# A minibinder against a Listeria FtsK gamma domain-containing protein

Target sequence: MFILQYDEIVEYVTKMIGEENFNVFHITRKYRIGYDMAQSYINEMLKNGIISQIKTSGINNSYKVIV

Starting binder, 92 residues: MKKYTYAIMLYRKGGEDPEDVVDEVIKDLRSVLPIKILEVRKDVSSSGKRISYVIFFESTDDLKTAKKKLKKIIKYYKGKYGVSLNLFKISD

Structure prediction before any mutation:
């Protein structure tokens, strides 16, 4: 469940977004999930070294793929 | 002509429901930007205690221009209604 959608989201960010920065709303809109769930996928991608955070404050964070 | 996709998140500091201003915000956005509304979504935190709205829209204005045009609207809603409006670019 989480694992299956996680792999799908990883593929989306790495192949469809690619080199551009993205934020939580790329994921919430694409997959029609809430903010908290989208943020949990982002946190897992951060933990796994797939993405890094580009500096912003609070809820305005953006990310880029590093793998 | 290039189109950009944005999200604008509406929320209050204490997590209170900003529903009361959503329609007025949409009207004001249309008055200052060339926009097409794609979706209006209510977002409830996992605890149920924080409620926000997200307006997804397209515009031909890039991020710098959109920020400039929205500056007064953002200040107005924060001051009058205690509602923060945060703009996010979600396509290039």
């Amino acid at each position: 469940m989480f694992i299956l959608q996680y792999d799908e989201i990883v593929e989306y960010v790495t192949k469809m977004i690619g080199e551009e920065n993205f934020n939580v709303f790329h994921i919430t809109r694409k997959y029609r999930i809430g903010y908290d769930m989208a943020q949990s996928y982002i946190n897992e991608m951060l933990k796994n070294g797939i993405i890094s955070q580009i500096k912003t404050s609070g809820i305005n964070n953006s990310y880029k793929v590093i793998v | 002509m290039k189109k950009y996709t944005y999200a604008i998140m509406l929320y209050r500091k204490g997590g209170e429901d900003p529903e009361d201003v959503v329609d007025e915000v949409i009207k004001d956005l249309r008055s200052v930007l060339p926009i097409k509304i794609l979706e209006v979504r209510k977002d409830v935190s996992s605890s149920g205690k924080r409620i926000s709205y997200v307006i997804f829209f397209e515009s031909t204005d890039d991020l710098k221009t959109a920020k400039k045009k929205l500056k007064k609207i953002i200040k107005y809603y924060k001051g009058k209604y205690g509602v923060s409006l945060n703009l996010f670019k979600i396509s290039d």

The target is an FtsK gamma domain-containing protein from Listeria, possibly a single domain of it. The binder meets it with a beta sheet, gathering A7, M9, V54, F56, F88 and the loop residue I90 around target F25. Binder strand 2 and the following loop run past target T28, R32, Y35 and D36, while strand 4 meets target N23, I59 and N60.

All structures and binding effects here are computed, not measured. Each trial alters the running best, and only improvements are carried forward.

## The sheet face and strand 2

Trial 1 combines F56I and F88I. Binder F56 lies against target F25 and R29, and binder F88 against target N23, F25, I59 and N60. The variant is predicted to bind less strongly than the starting design. It has no reliable bound pose; isoleucine may cover this surface less well than a flat ring, but the two changes cannot be separated.

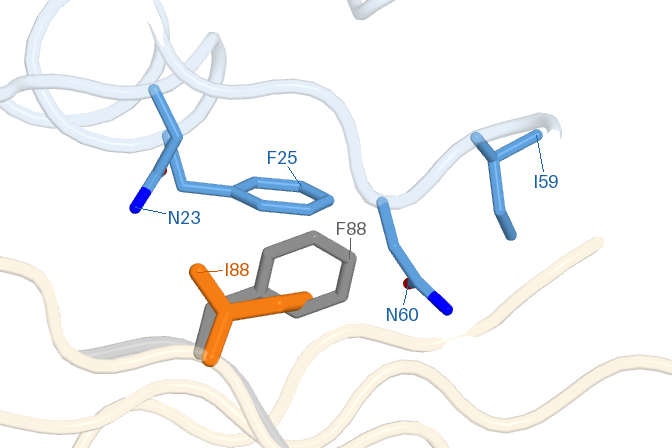
F88I overlaid on the earlier pose, with the old side chain gray, the new one orange, and target N23, F25, I59 and N60 blue. Only one of the repeated predictions is pictured each time, with dashes for its possible hydrogen bonds; a bond that most other predictions lack is treated as absent in the text.

Trial 2 makes R41Q. Binder R41 hydrogen-bonds to the backbone of target T28 and sits near the like charge of target R32. The change seems to diminish predicted affinity. The variant cannot be placed with confidence, suggesting that arginine's reach and hydrogen-bond donors outweigh any repulsion.

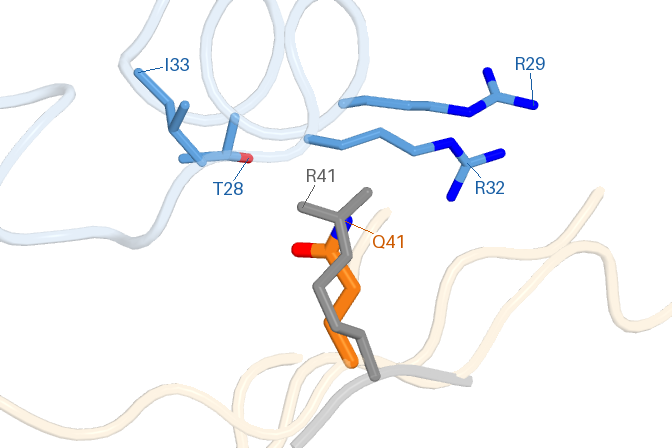
R41Q beside target T28, R29, R32 and I33.

Trial 3 makes F88T, replacing the ring that touches target N23, F25, I59 and N60. The modelled association is weaker than in the running best. No dependable pose emerges, and a small, beta-branched side chain may fit poorly here.

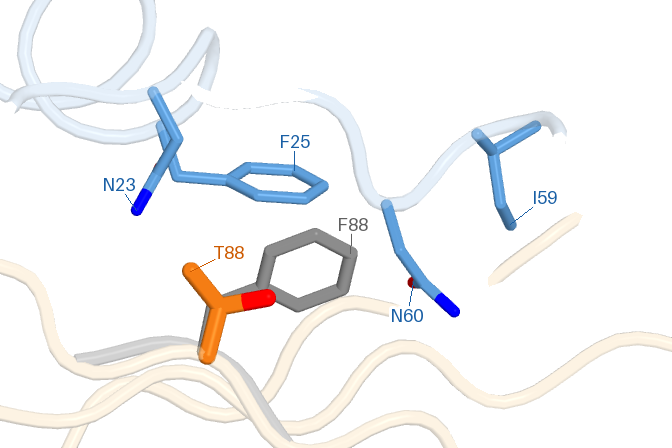
F88T overlaid on the earlier pose, with target N23, F25, I59 and N60.

## The loop at position 46 and strand 4

Trial 4 makes S46F. Binder S46 rests on target D36 and hydrogen-bonds to it through both backbone and side chain. The predicted outcome is improved engagement, and the change is kept. F46 retains the backbone bond and the packing on D36 and also reaches target M37. Nonpolar contact with methionine probably more than repays the lost hydroxyl bond.

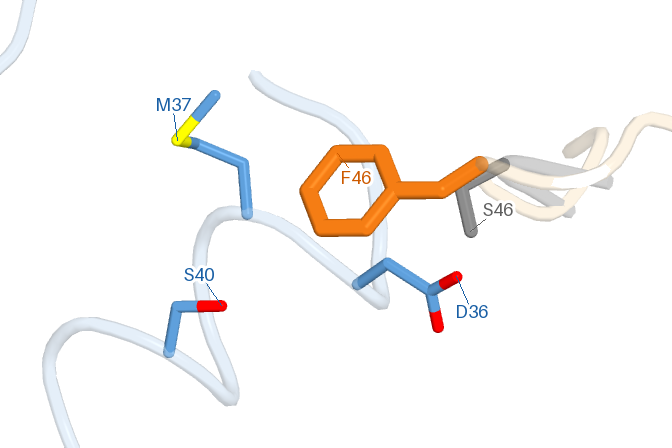
S46F beside target D36, M37 and S40.

Trial 5 pairs F88N with S91T. Binder F88 now contacts target N23, F25 and N60, while binder S91 grazes target H26. This variant is a stronger predicted hit than the running best and replaces it. N88 touches only F25, and T91 has no lasting contact. Elsewhere, binder L38 gains packing and E39 a salt bridge with target R29, and binder N86 gains a hydrogen bond to target N60. The sheet may be seating better, though neither change can take sole credit.

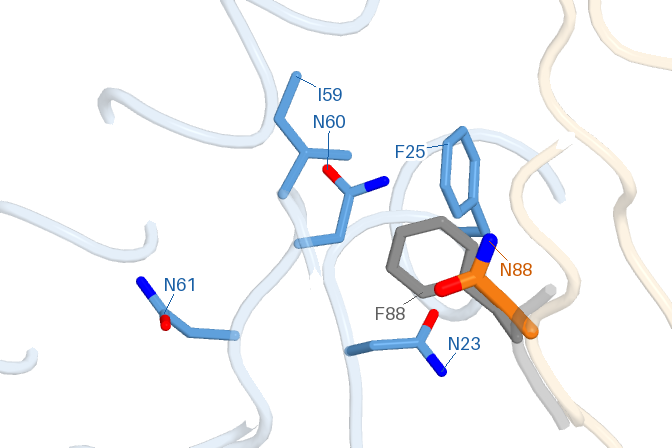
F88N among target N23, F25, I59, N60 and N61.

## The flanks of the sheet

Trial 6 makes R41Q in this new background, where binder R41 bonds to the backbones of target T28 and I33. The variant is expected to come out far behind the running best. Q41 holds only T28, and binder I90 loses its contact with target R29. The shorter amide apparently cannot bridge two backbone sites as a guanidinium group does.

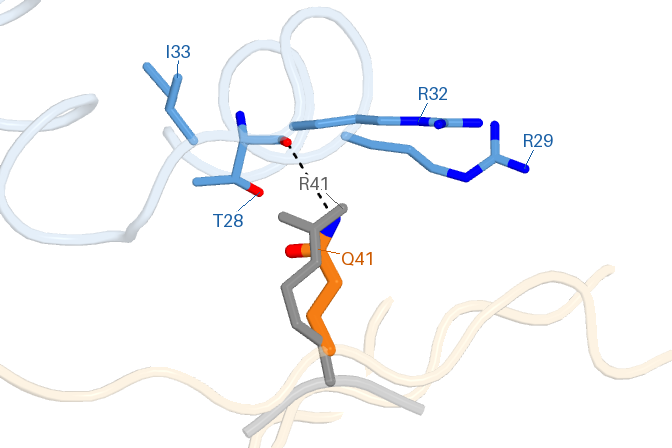
R41Q with target T28, R29, R32 and I33.

Trial 7 makes N86K. Binder N86 leans on target I59 and hydrogen-bonds to target N60. The variant is computed to bind less strongly than the running best. K86 rests against N60 without that bond or the I59 contact, and binder I90 again leaves target R29. A short, neutral polar group probably suits this spot better.

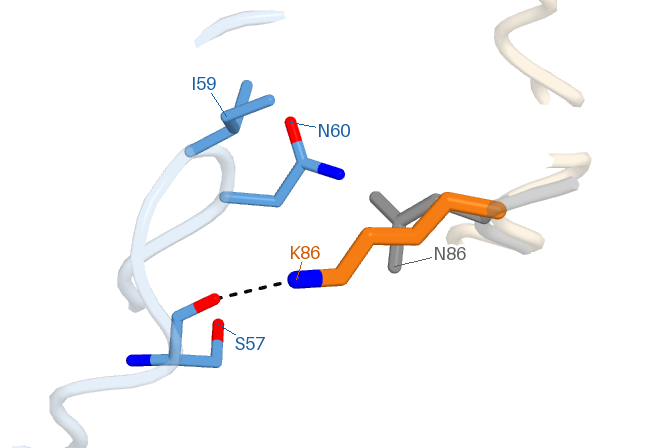
N86K near target S57, I59 and N60.

Trial 8 combines K27R and F46L. Binder K27, in helix 1, has no steady target contact, whereas F46 lies against target D36 and M37. The pair seems to diminish predicted affinity greatly. R27 stays off the interface, L46 keeps D36 but loses M37, and binder L38 and I90 both lose target R29. Removal of the ring is the likelier cause, although it is not tested alone.

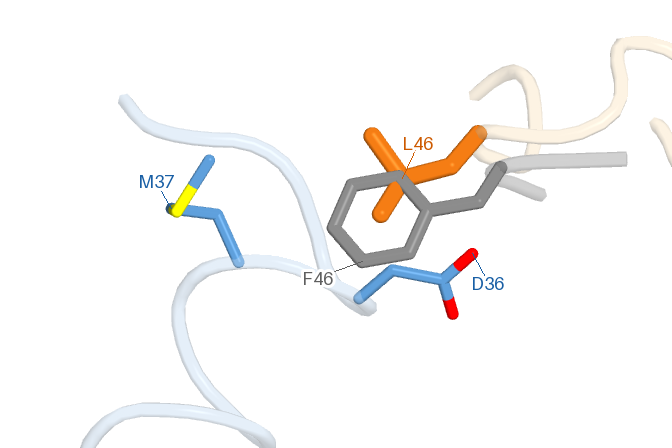
F46L beside target D36 and M37.

Trial 9 combines E39R and N88F. Binder E39 forms a salt bridge with target R29, and binder N88 touches target F25. The modelled association is far weaker than in the running best, with no trustworthy pose. An arginine facing target R29 and R32 plausibly causes repulsion, but the restored phenylalanine may contribute.

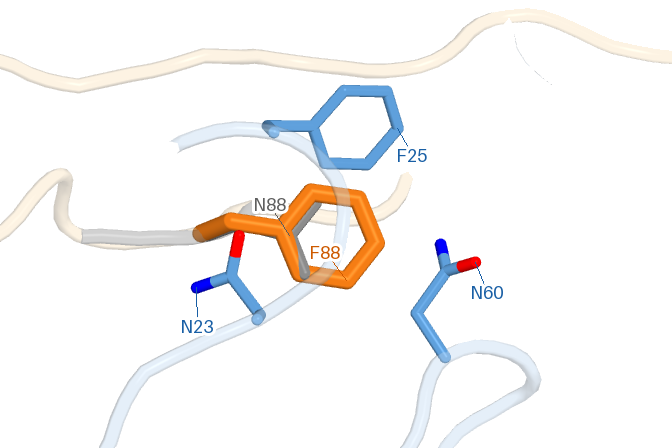
N88F overlaid on the earlier pose, with target N23, F25 and N60.

Trial 10 pairs R41E with S45D. Binder R41 bridges the backbones of target T28 and I33, and binder S45 only brushes target D36. The predicted outcome is a large loss of engagement, and the pose is uncertain. Glutamate cannot donate hydrogen bonds to backbone carbonyls, and the new aspartate may repel D36; either could account for the loss.

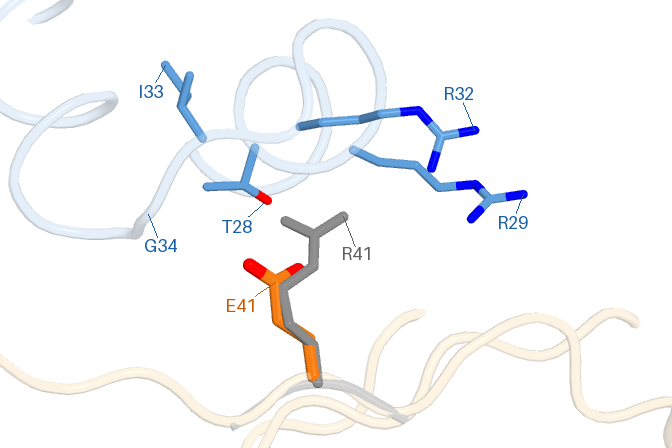
R41E overlaid on the earlier pose, with target T28, R29, R32, I33 and G34.

## Strand 4, the tail and strand 2

Trial 11 makes K89D. Binder K89 hydrogen-bonds to target N23 through its backbone. The variant is a stronger predicted hit and becomes the running best. D89 makes the same backbone bond, so the contacts do not explain the gain.

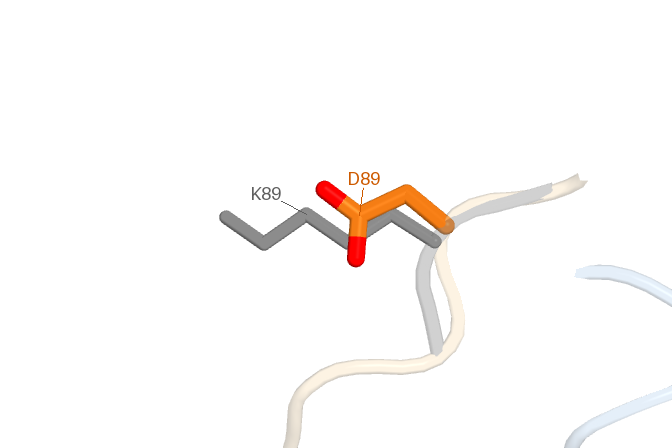
K89D, with no target residue near enough to be drawn.

Trial 12 makes D92N at the binder's C-terminus, which lightly touches target Y12 and H26. The variant is expected to come out level with the running best, so D92 stays. N92 skims target M16, E20 and H26, contacts probably too slight to matter.

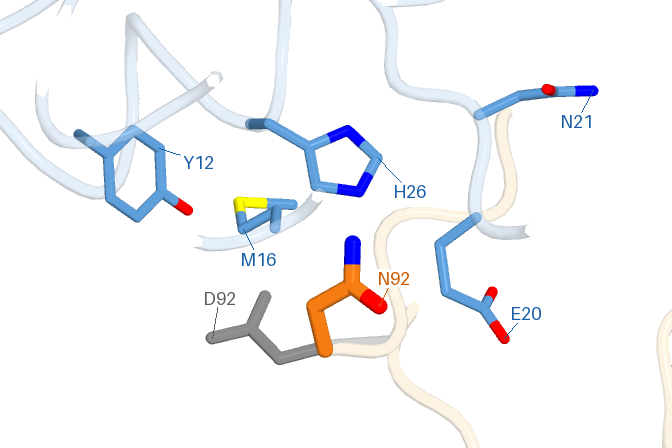
D92N near target Y12, M16, E20, N21 and H26.

Trial 13 combines I74K and N86S. Binder I74, in helix 2, makes no persistent target contact, while N86 touches target I59 and bonds to target N60. The variant is predicted to bind more strongly than the running best, and both changes are kept. S86 preserves the N60 bond without the I59 contact, and K74 remains outside the interface. Serine may supply the bond with less crowding, but no new contact explains the gain, and neither change is isolated.

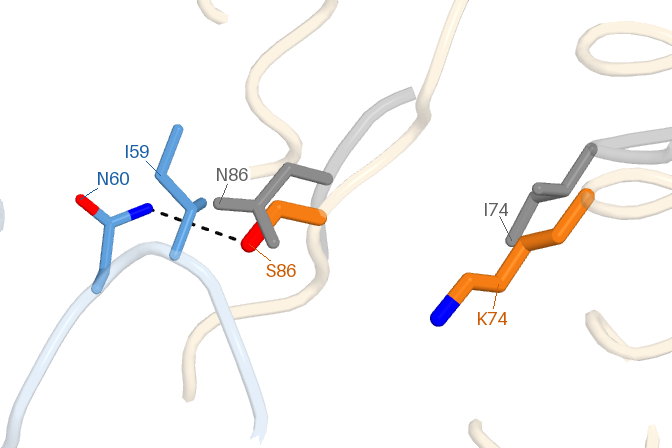
N86S and I74K, with target I59 and N60.

Trial 14 pairs E39L with D89G. Binder E39 now forms salt bridges with target R29 and R32, and the backbone of binder D89 bonds to target N23. The changes seem to diminish predicted affinity sharply, leaving no reliable pose. Leucine cannot form those salt bridges, and glycine may loosen strand 4, so both could contribute.

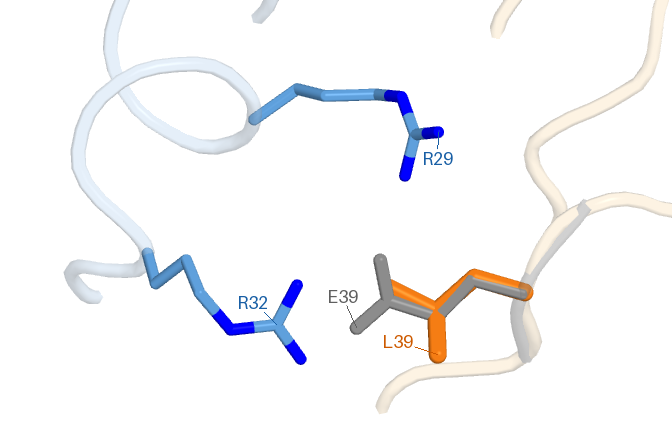
E39L overlaid on the earlier pose, with target R29 and R32.

Trial 15 combines N88W and D89Y, at binder residues that touch target F25 and bond to target N23, respectively. The modelled association is weaker than in the running best. W88 spreads over target N23, V24, F25 and N60, and Y89 keeps the backbone bond. Binder R41, F56 and L87 gain contacts, but binder Y11 loses target I59, and binder L38 and E39 lose target R29. The added bulk may shift the sheet, trading away more useful contacts.

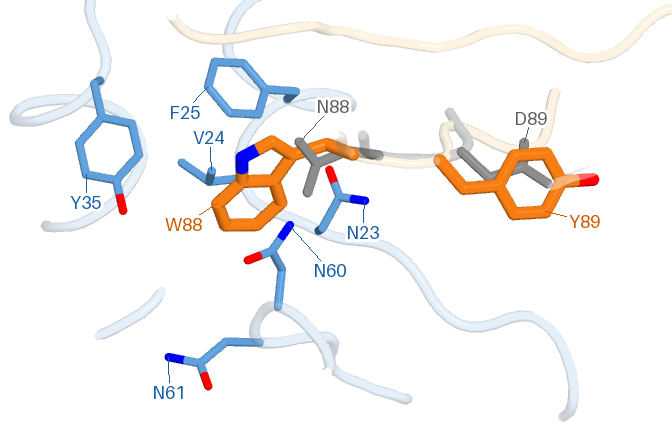
N88W and D89Y among target N23, V24, F25, Y35, N60 and N61.

Trial 16 returns to D92N, with binder D92 now hydrogen-bonded to target Y12. The predicted outcome is essentially no change in engagement, and the running best stands. N92 only grazes target Y12, M16, E20 and H26, which suggests that the terminal hydrogen bond adds little.

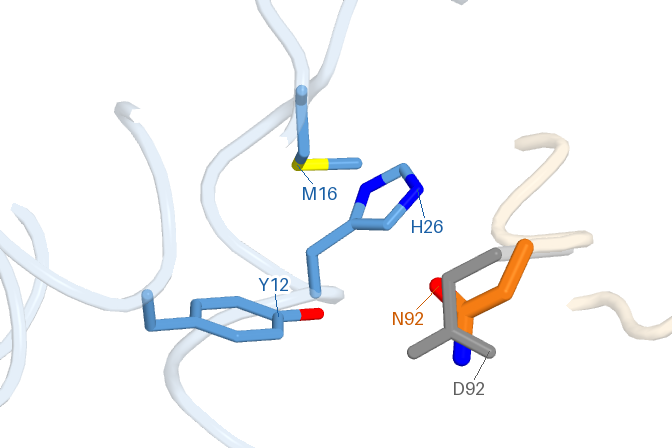
D92N beside target Y12, M16 and H26.

## The whole interface

The overall best design comes from trial 13 and carries S46F, I74K, N86S, F88N, K89D and S91T. It is predicted to bind far better than the starting design, through a confidently modelled interface.

Final binder: MKKYTYAIMLYRKGGEDPEDVVDEVIKDLRSVLPIKILEVRKDVSFSGKRISYVIFFESTDDLKTAKKKLKKIKKYYKGKYGVSLSLNDITD

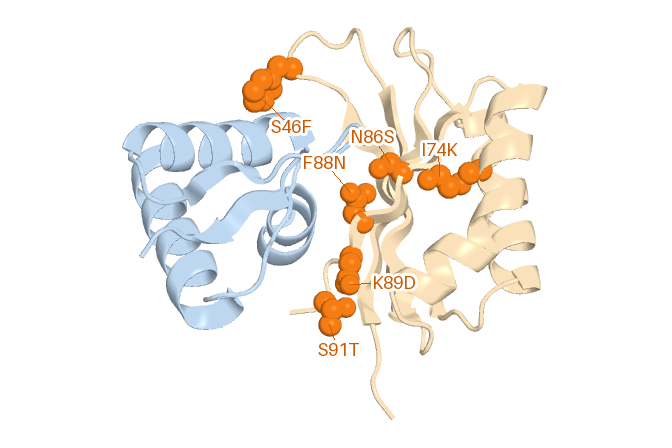
The final complex, with the target pale blue, the binder pale orange and the side chains that differ from the start as orange spheres.

The predictions favor a nonpolar center with specific polar contacts around it. Binder A7, M9, V54 and I90 surround target F25, although none is varied here. On strand 2, the preferred residue at 41 is arginine, bridging the backbones of target T28 and I33. Glutamate at 39 pairs with target R29 and R32, though it is tested only in double changes. At 46, phenylalanine is favored, reaching target M37 while its backbone holds target D36.

On strand 4, the favored designs have a small hydrogen-bonding residue at 86 for target N60, asparagine at 88 beside target F25, and aspartate at 89, whose backbone meets target N23. The support for S86 and N88 comes from paired changes. Position 92 accepts aspartate or asparagine. The predictions argue against glutamine at 41, lysine at 86 and threonine at 88. With less certainty about the individual causes, they also disfavor removing the acid at 39, placing acids at 41 and 45, leucine at 46, isoleucines at 56 and 88, glycine at 89, and large aromatics at 88 and 89.